User: How does a small helical binder hold on to a surface where exposed nonpolar side chains lie among acids, hydroxyls and backbone groups that would otherwise bond to water? My target is an amidohydrolase from Bacteroidales.

Target sequence: MQTHSFDSIRHQLHRQPELSGKERETARFIETSLRPFHPTKIIRSIGGHGLLAEYFFSEEGPTLLFRADMDAVAIDESKDNISYRSVRTGISHKCGHDGHTTILLRLAQMLSEKPMRQGRVLLLFQPAEETGCGSSAILADLVLPQYHIQYVFALHNIPGFSASAVLCKPGSFTCSVISAAITLSGKTAHAAEPLKGINPVNATFRIVETLTGWNQYDIEKEDYFLATLVEIHIGEEAYGVAAGTGVIRVTLRAKNDRLLRLHMQKLEKLIEIETAATPGLNSAITWLESFSANVNDPQAVQHIKKAAETNKLPYLEMNVPFSWGEDFGLFTQEYKGAMFGLGAGENCPPLHSPQYDFPDELIESGAGMFYSIAQEILNTK

Starting minibinder, 63 residues: SQAEIFRELAERNLERLEELMRGNRGNRERLGKFARRYLERYRFFDPEFFREMERELRRIMRR

Computed backbone of the complex, before any changes:
């Protein structure tokens, strides 16, 4: 397989996208594409449709893992002019995961052609990043703990930065994120007789006022915390009826999982207190849409910085983390590792836009970064 | 929902652990430690289910 054929591999992945949890044919295509590169073994069906390819060089030396996500999103591409546009109605690769997968396939070729002197490299093709469930599913299978992994690495294409610029920082790289639905259940009453009911309105406003009072808006601070109100719904459009139910929907974010958990505990206690202050009111909280913070190990970041120098790529040190959630973050909670951004172009459309397309030129620079990281760690004594 | 998925993953984690314990004696303590840490992450999603899964983990590890 020639190096220029990796554009064709990405275009084939782009043409045949599959949603989170549904990546069966994507996984099959990845496995077929790996065969010419002679991995020592392939573990299939990890975390659902995931794949783990092992390149074994020797028992001496550390084990490294490089990860790519593989799932697409529910965004229509039927009107695009590109020749490789999705043939799957309503589904397309608009987060660049086709590019991430292809980067890892190019790395597989490089490892086959120019083996490391020692150790082991694992290539993880992860499903279900967009739903935040793939890393959990991978870990639940207990395959990775059977290795002694020294570092885990991943990258993400980042619109708005010059092509192939490497964006990184030690510590917080993406935030810890979770959402909550808080249900307050009281009792309706005739609007003329409100004391015969149990109206959740006062508990709702006290919860919201206290919760938003915890906000630390400055993402440069280590105690950064943001509760963003998504919805408050109390009662119904019926003027004769005092409200009997309320719902608060909120998204919480913090720079690390520990700080987020502390605020989650405070919120649960707050809900308990305010519910008790309204006799007869009941409450429940549902936690959902969780993403662990991506915390970059400082030494892993030094390897990324050195690899950028080796590949003659610009290195842009970030001042603050990205505020969004990233499923690779869970792997950085279990292992030392780091994620870096790879610039997709200053004028590139944003991720998840119908106009987004992963720039093919990032395939070589991304794979070169991963190969240089592996070379630095595994080719030294 | 993500909560339902996490409950299914907690169950799968323990089933997988039990399977591996039959064939992988050299890794019992390390695998058990990872399984415990995995379950702890989900304590807030369903505390009663979490306690059930913790009891099951102890059962698996005592063999």
């Amino acid at each position: 397989m020639q190096t220029h054929s990796f554009d064709s591999i990405r275009h084939q992945l782009h043409r045949q996208p599959e949603l989170s949890g549904k990546e069966r044919e994507t996984a099959r295509f990845i496995e077929t594409s790996l065969r010419p590169f002679h991995p020592t073994k392939i573990i299939r069906s990890i975390g659902g449709h995931g794949l783990l390819a092992e390149y074994f060089f020797s028992e001496e030396g550390p084990t490294l893992l490089f990860r790519a996500d593989m799932d697409a999103v529910a965004i229509d591409e039927s009107k695009d002019n590109i020749s490789y546009r999705s043939v799957r109605t309503g589904i397309s690769h608009k987060c660049g995961h086709d590019g991430h997968t292809t980067i890892l396939l190019r790395l597989a070729q490089m490892l086959s052609e120019k083996p490391m002197r020692q150790g082991r490299v694992l290539l993880l093709f992860q499903p279900a990043e967009e739903t935040g469930c793939g890393s959990s599913a991978i870990l639940a299978d207990l395959v990775l703990p059977q290795y002694h992994i020294q570092y885990v690495f991943a990258l993400h294409n980042i619109p708005g930065f010059s092509a192939s610029a490497v964006l990184c920082k030690p510590g917080s790289f993406t935030c810890s994120v979770i959402s909550a639905a808080i249900t307050l259940s009281g009792k309706t009453a005739h609007a003329a007789e409100p004391l015969k009911g149990i109206n959740p309105v006062n508990a709702t406003f006290r919860i919201v006022e206290t919760l938003t009072g915890w906000n630390q808006y400055d993402i440069e601070k280590e105690d950064y915390f943001l509760a963003t109100l998504v919805e408050i719904h109390i009662g119904e459009e019926a003027y004769g009826v005092a409200a009997g139910t309320g719902v608060i929907r909120v998204t919480l974010r913090a720079k690390n999982d520990r700080l987020l958990r502390l605020h989650m505990q405070k919120l649960e206690k707050l809900i308990e207190i305010e519910t008790a202050a309204t006799p007869g009111l009941n409450s429940a909280i549902t936690w959902l849409e969780s993403f662990s913070a991506n915390v970059n190990d400082p030494q892993a970041v030094q390897h990324i910085k050195k690899a950028a120098e080796t590949n003659k790529l610009p290195y842009l040190e970030m001042n603050v983390p990205f505020s969004w959630g990233e499923d690779f973050g869970l792997f950085t909670q279990e292992y030392k590792g780091a994620m870096f951004g790879l610039g997709a172009g200053e004028n590139c459309p944003p991720l998840h836009s119908p106009q987004y397309d992963f720039p093919d030129e990032l395939i070589e620079s991304g794979a070169g970064m991963f190969y240089s990281i592996a070379q630095e760690i595994l080719n030294t004594k | 929902s993500q909560a339902e998925i996490f409950r299914e993953l907690a169950e799968r984690n323990l089933e997988r652990l039990e399977e591996l314990m039959r064939g992988n004696r050299g890794n019992r303590e390390r695998l058990g430690k990872f399984a415990r840490r995995y379950l702890e992450r989900y304590r807030f999603f369903d505390p009663e289910f979490f306690r059930e899964m913790e009891r099951e983990l102890r059962r698996i590890m005592r063999r």

Expert: It has to cover the nonpolar patches while giving partners to the polar groups it buries. The binder's first helix runs along target C133, A137, A140, D141 and L142, and its second reaches target S136, P145, W287 and E334. All structures and binding outcomes here are computed predictions, not measurements. Each mutant is made from, and compared with, the best design so far, called the incumbent.

User: What happens to binding if we go with R16Y in the binder?

Expert: Predicted binding gets far weaker. In the first helix, R16 hydrogen-bonds to the backbone of target D141 and lies against D141 and L142. The mutant has no reliable placement on the target, so I can only infer that a rigid ring cannot copy arginine's flexible reach.

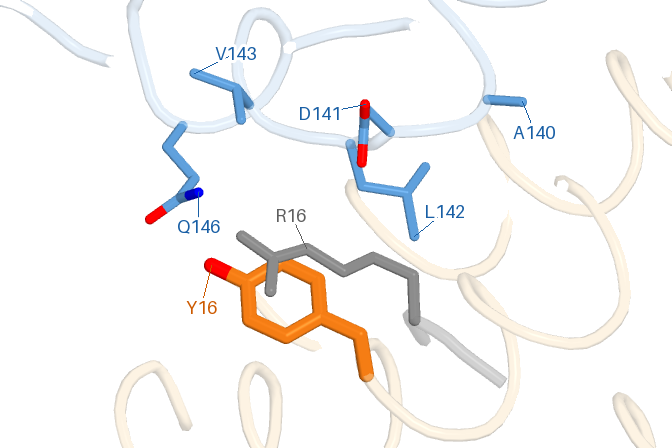
R16Y near target D141 and L142, with the old side chain gray, the new one orange and target residues blue. In every panel, a dashed line is a polar contact in that particular model; some don't hold up in repeat predictions, and the text doesn't count them.

User: Where does the mutant with L9V and R41L stand relative to the incumbent?

Expert: Far behind in predicted binding. Binder L9 covers target S136, A137 and A140, while R41, on the second helix, rests on target L330. Valine shortens the first side chain and leucine removes the second's charge, but no dependable complex emerges, and this pair alone cannot apportion the loss.

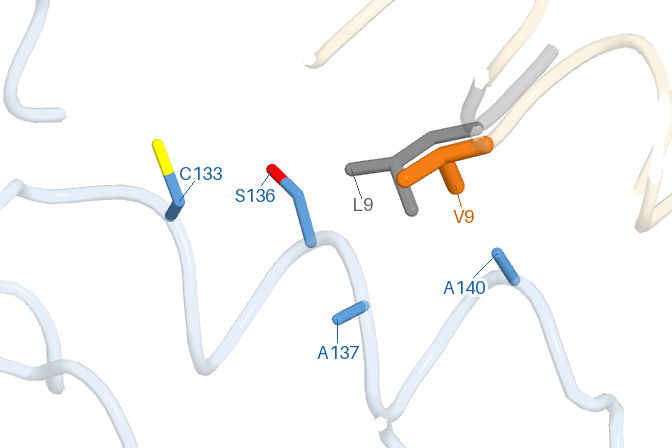
L9V beside target S136, A137 and A140, with the mutant overlaid on the earlier pose.

User: Rank R41L alone against the incumbent: which binds more strongly?

Expert: The incumbent is predicted to, by a wide margin. Even with L9 intact, replacing the arginine beside target L330 leaves the binding mode uncertain. Target E334 is nearby, so the loss could reflect missing charge, shorter reach or both.

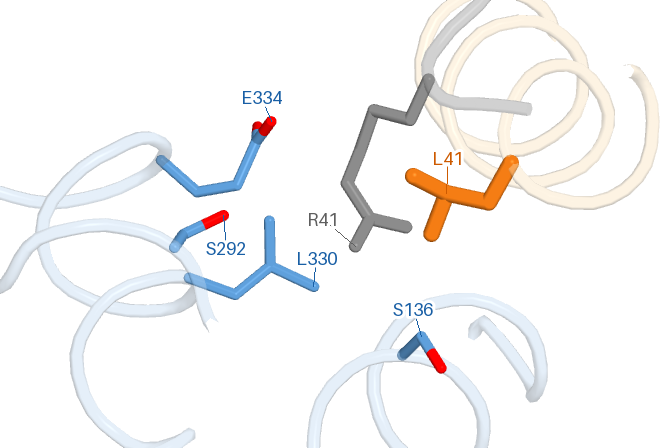
R41L with target S136, L330 and E334.

User: Gain, loss or no change from R41M?

Expert: A large predicted loss. Methionine is long and flexible enough that it might replace arginine against target L330, yet it too yields no trustworthy pose. That suggests the charged tip of R41 matters beyond its nonpolar stem.

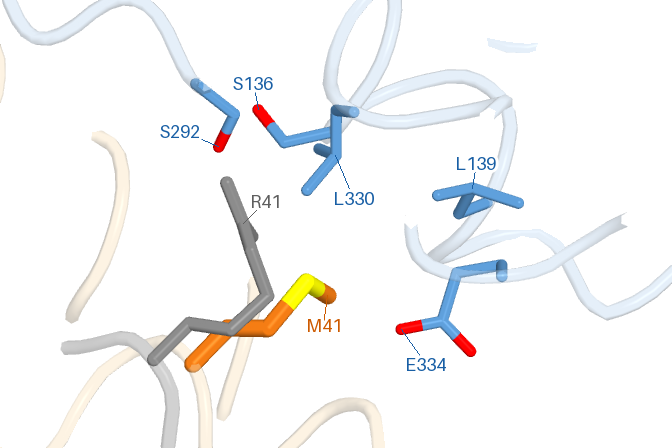
R41M with target L139, L330 and E334.

User: Can I order L9F with L17I without worrying about losing binding?

Expert: No, binding is expected to drop sharply. These first-helix leucines meet the target's A137 and A140 patch and its L142, respectively. Phenylalanine may crowd the patch, and isoleucine branches closer to the backbone, but without a credible complex neither can be singled out.

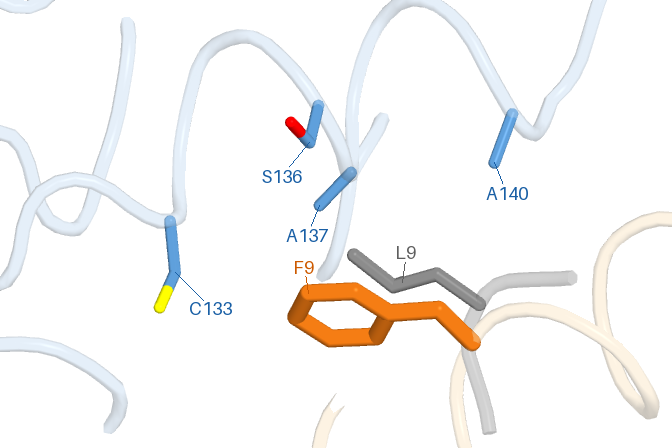
L9F near target S136, A137 and A140, with the mutant overlaid on the earlier pose.

User: What happens if we go with R37M and R41A?

Expert: Modelled binding gets much weaker. The second helix gives up both R37, which forms a salt bridge with target E334, and R41, which touches target L330. The new contacts are unresolved. Since replacing R41 alone is already costly, this does not establish what R37 contributes.

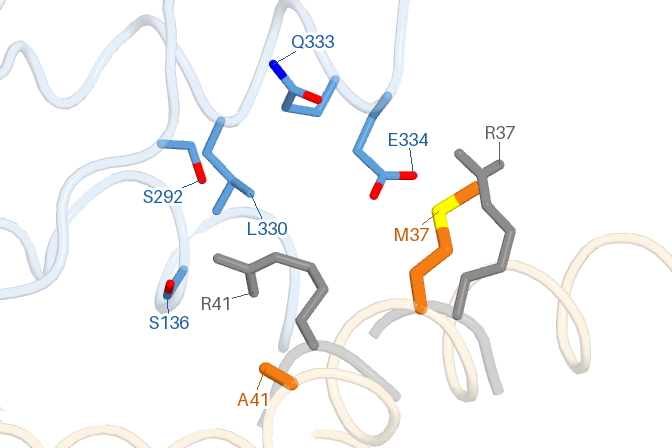
R37M and R41A near target L330 and E334, with the mutant overlaid on the earlier pose.

User: Where does L20I with F34Q stand?

Expert: Far behind the incumbent in the prediction. Binder L20 touches target L142 and Q146, while F34 reaches target L142 and P145 from the other helix. The mutant cannot be placed with confidence. Reshaping one side chain and making the other polar plausibly spoils their shared cover over L142.

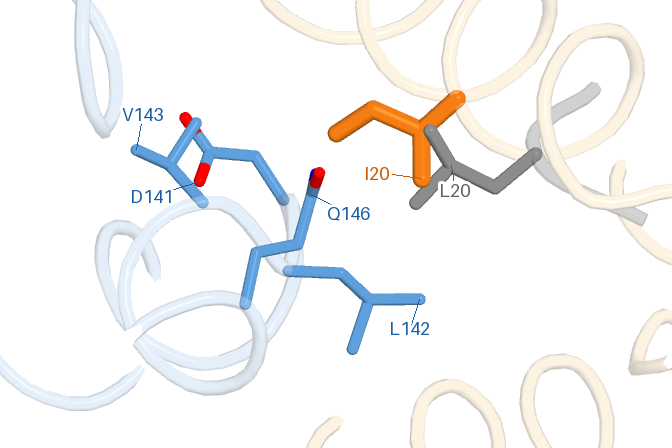
L20I beside target L142 and Q146.

User: Which binds more strongly, R12P or the incumbent?

Expert: The incumbent, by a large computed margin. R12 forms a salt bridge with target D141, whereas the mutant has no convincing bound arrangement. Proline removes the charge and also tends to break helices, so the damage may extend beyond one contact.

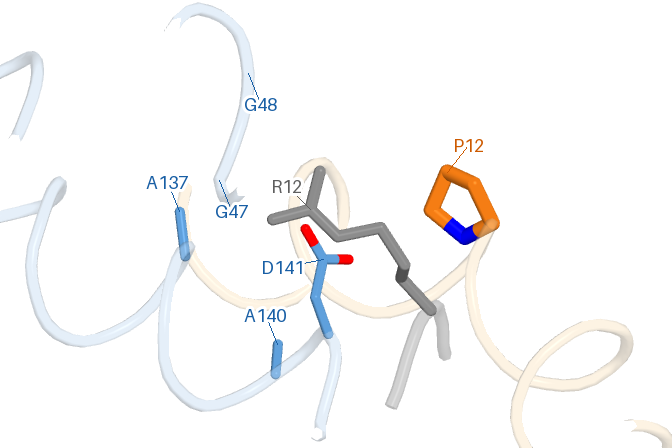
R12P near target A137, A140 and D141, with the mutant overlaid on the earlier pose.

User: Gain, loss or no change from L31F?

Expert: A predicted gain, and this mutant becomes the incumbent. On the second helix, L31 only grazes target P145 and Q146, while phenylalanine sits against both, probably because its broad ring fills spare room. Elsewhere, binder F6 gains contact with target C133 and binder Y38 gains a hydrogen bond to target S136, although binder L20 loses touch with Q146.

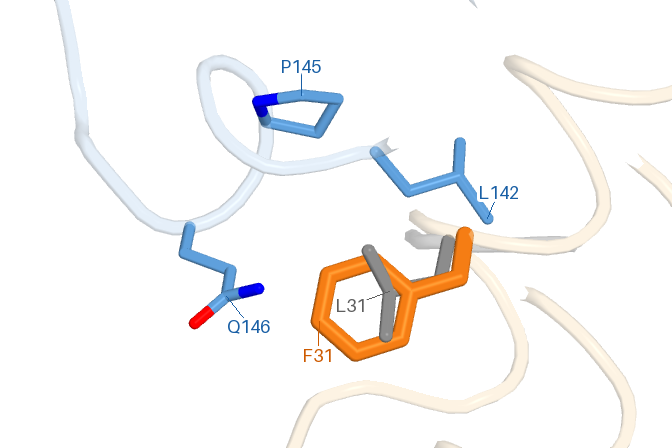
L31F with target L142, P145 and Q146.

User: Can I add F6Y and G26D without losing binding?

Expert: No, binding is predicted to fall steeply. Binder F6 contacts target C133 and S136, but tyrosine keeps only C133, and binder Q2 stops resting against target S290. Binder position 26 lies in a loop and makes no lasting target contact either way. Losing glycine's flexibility might strain that loop, but the modest contact differences do not explain so large a loss.

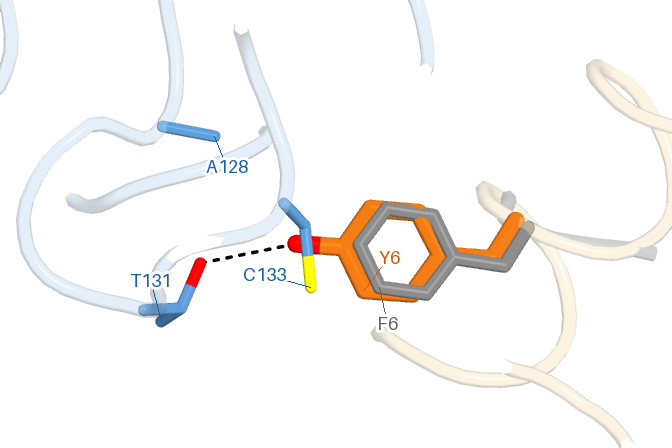
F6Y near target T131 and C133, with the old binder overlaid on the new pose.

User: What happens to binding with Q2N?

Expert: It gets far weaker in the prediction. At the start of the first helix, Q2 hydrogen-bonds to the backbone of target T131, E289 and S290. Asparagine offers the same amide one carbon shorter and may not reach, though the mutant's pose is too uncertain to confirm that.

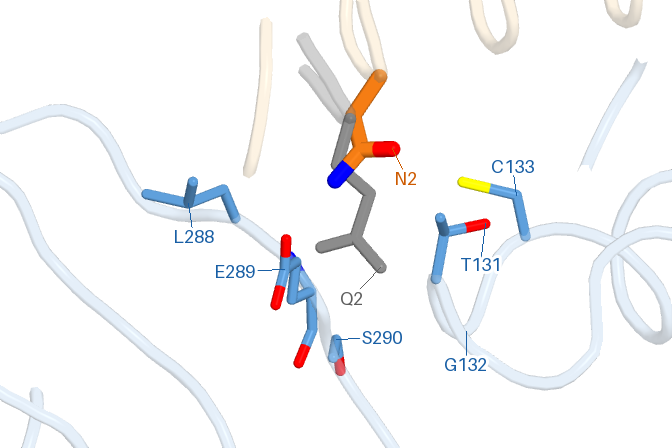
Q2N with target T131, E289 and S290.

User: Where does F6Y with N13M stand relative to the incumbent?

Expert: Ahead in predicted binding, so both changes join L31F in the new incumbent. Binder N13 touches target A140 and hydrogen-bonds to its backbone; methionine gives up that bond but spans A140 and L142. Y6 only brushes the target around C133 and S136, where F6 makes firmer contact. Binder Q2 trades its bonds to target E289 and S290 for contact with L288. Extra nonpolar cover from M13 is a plausible cause, but neither change is tested alone.

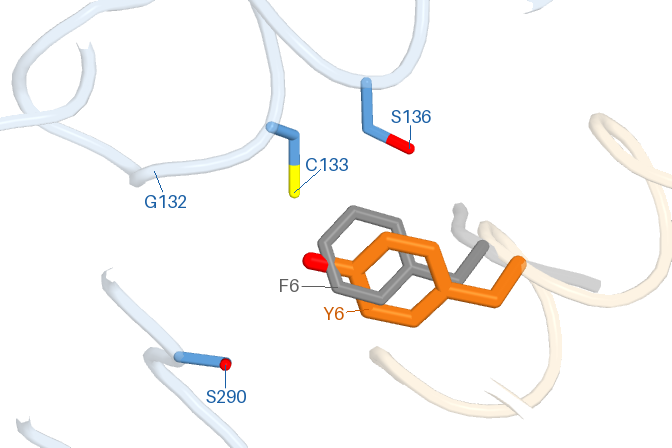
F6Y with target G132, C133, S136 and S290.

User: Rank R16H with F44Q against the incumbent: which is stronger?

Expert: Neither; their predicted binding is about equal, and the incumbent stays. Histidine keeps R16's contact with target L142 and adds D141. Binder F44, on the second helix, nestles among target I178, R261, M264 and W287, whereas glutamine only skims that area. Binder Y38 and Y42 lose hydrogen bonds to target S136, while binder Q2 gains bonds to the backbone of target W287 and E289. These shifts may offset one another.

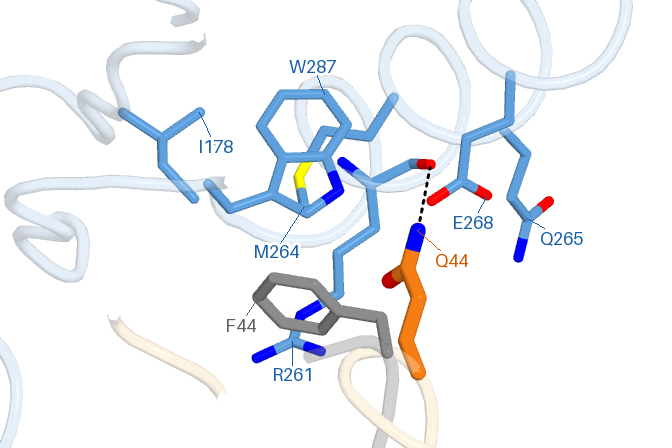
F44Q among target I178, R261, M264 and W287.

User: Gain, loss or no change from F34W?

Expert: A predicted loss. F34 lies against target L139, L142, P145 and E334. Tryptophan reaches target Y335 but lets go of L142, and the mutant falls behind even though binder Q2 gains bonds to the backbone of target T131 and E289. The larger ring probably fits this patch less well.

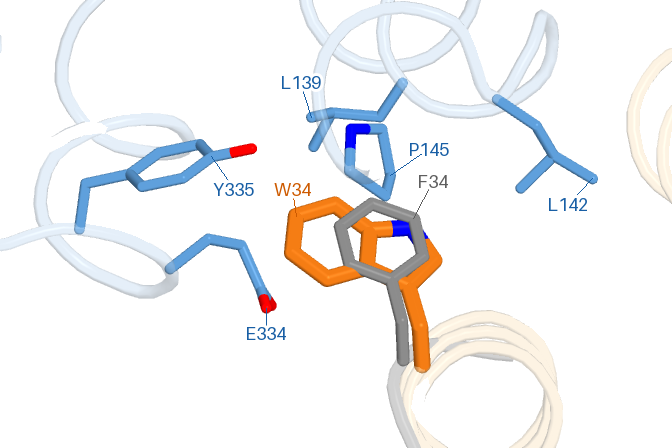
F34W with target L139, L142, P145, E334 and Y335.

User: Can I order L9D with F45W without worrying about losing binding?

Expert: Going by the prediction, yes: binding should hold roughly steady, and the incumbent stays. Aspartate gives up leucine's contact with target A140 but hydrogen-bonds to S136 and the backbone of A137. Tryptophan keeps F45's contact with target W287 and adds a bond to its backbone. Binder R41 also gains a bond to target S136 as binder Y42 loses one. New polar bonds may repay the lost nonpolar cover, or one change may mask the other.

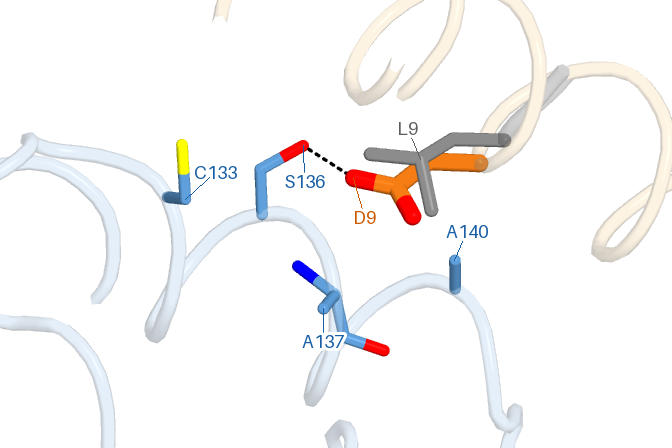
L9D with target S136, A137 and A140.

User: Which design comes out best overall?

Expert: The one carrying L31F, F6Y and N13M. It is predicted to bind far better than the start, with a confidently modelled interface.

Its sequence: SQAEIYRELAERMLERLEELMRGNRGNRERFGKFARRYLERYRFFDPEFFREMERELRRIMRR

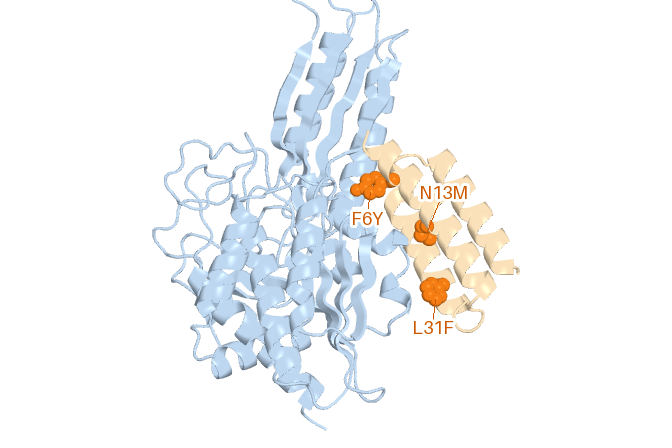
The final complex, with the target pale blue, the binder pale orange and the side chains from F6Y, N13M and L31F as orange spheres.

User: What does this target want from a binder?

Expert: The predictions favor well-fitted nonpolar cover over target A140, L142 and P145, supplied by binder L9, M13, L17, L20, F31 and F34. The clearest evidence is for phenylalanine, which beats leucine at 31 and tryptophan at 34. M13 is supported only together with Y6.

Around that patch, they favor polar side chains with reach. In the best design, binder R37 and R41 pair with target E334, and binder Y38 and Y42 hydrogen-bond to target S136. Glutamine also fares much better than asparagine at binder position 2.

They argue against nonpolar replacements for R41, tyrosine at 16 and proline at 12. Binder positions 9, 16, 44 and 45 show some latitude, but only as the pairs R16H with F44Q and L9D with F45W, neither of which improves predicted binding.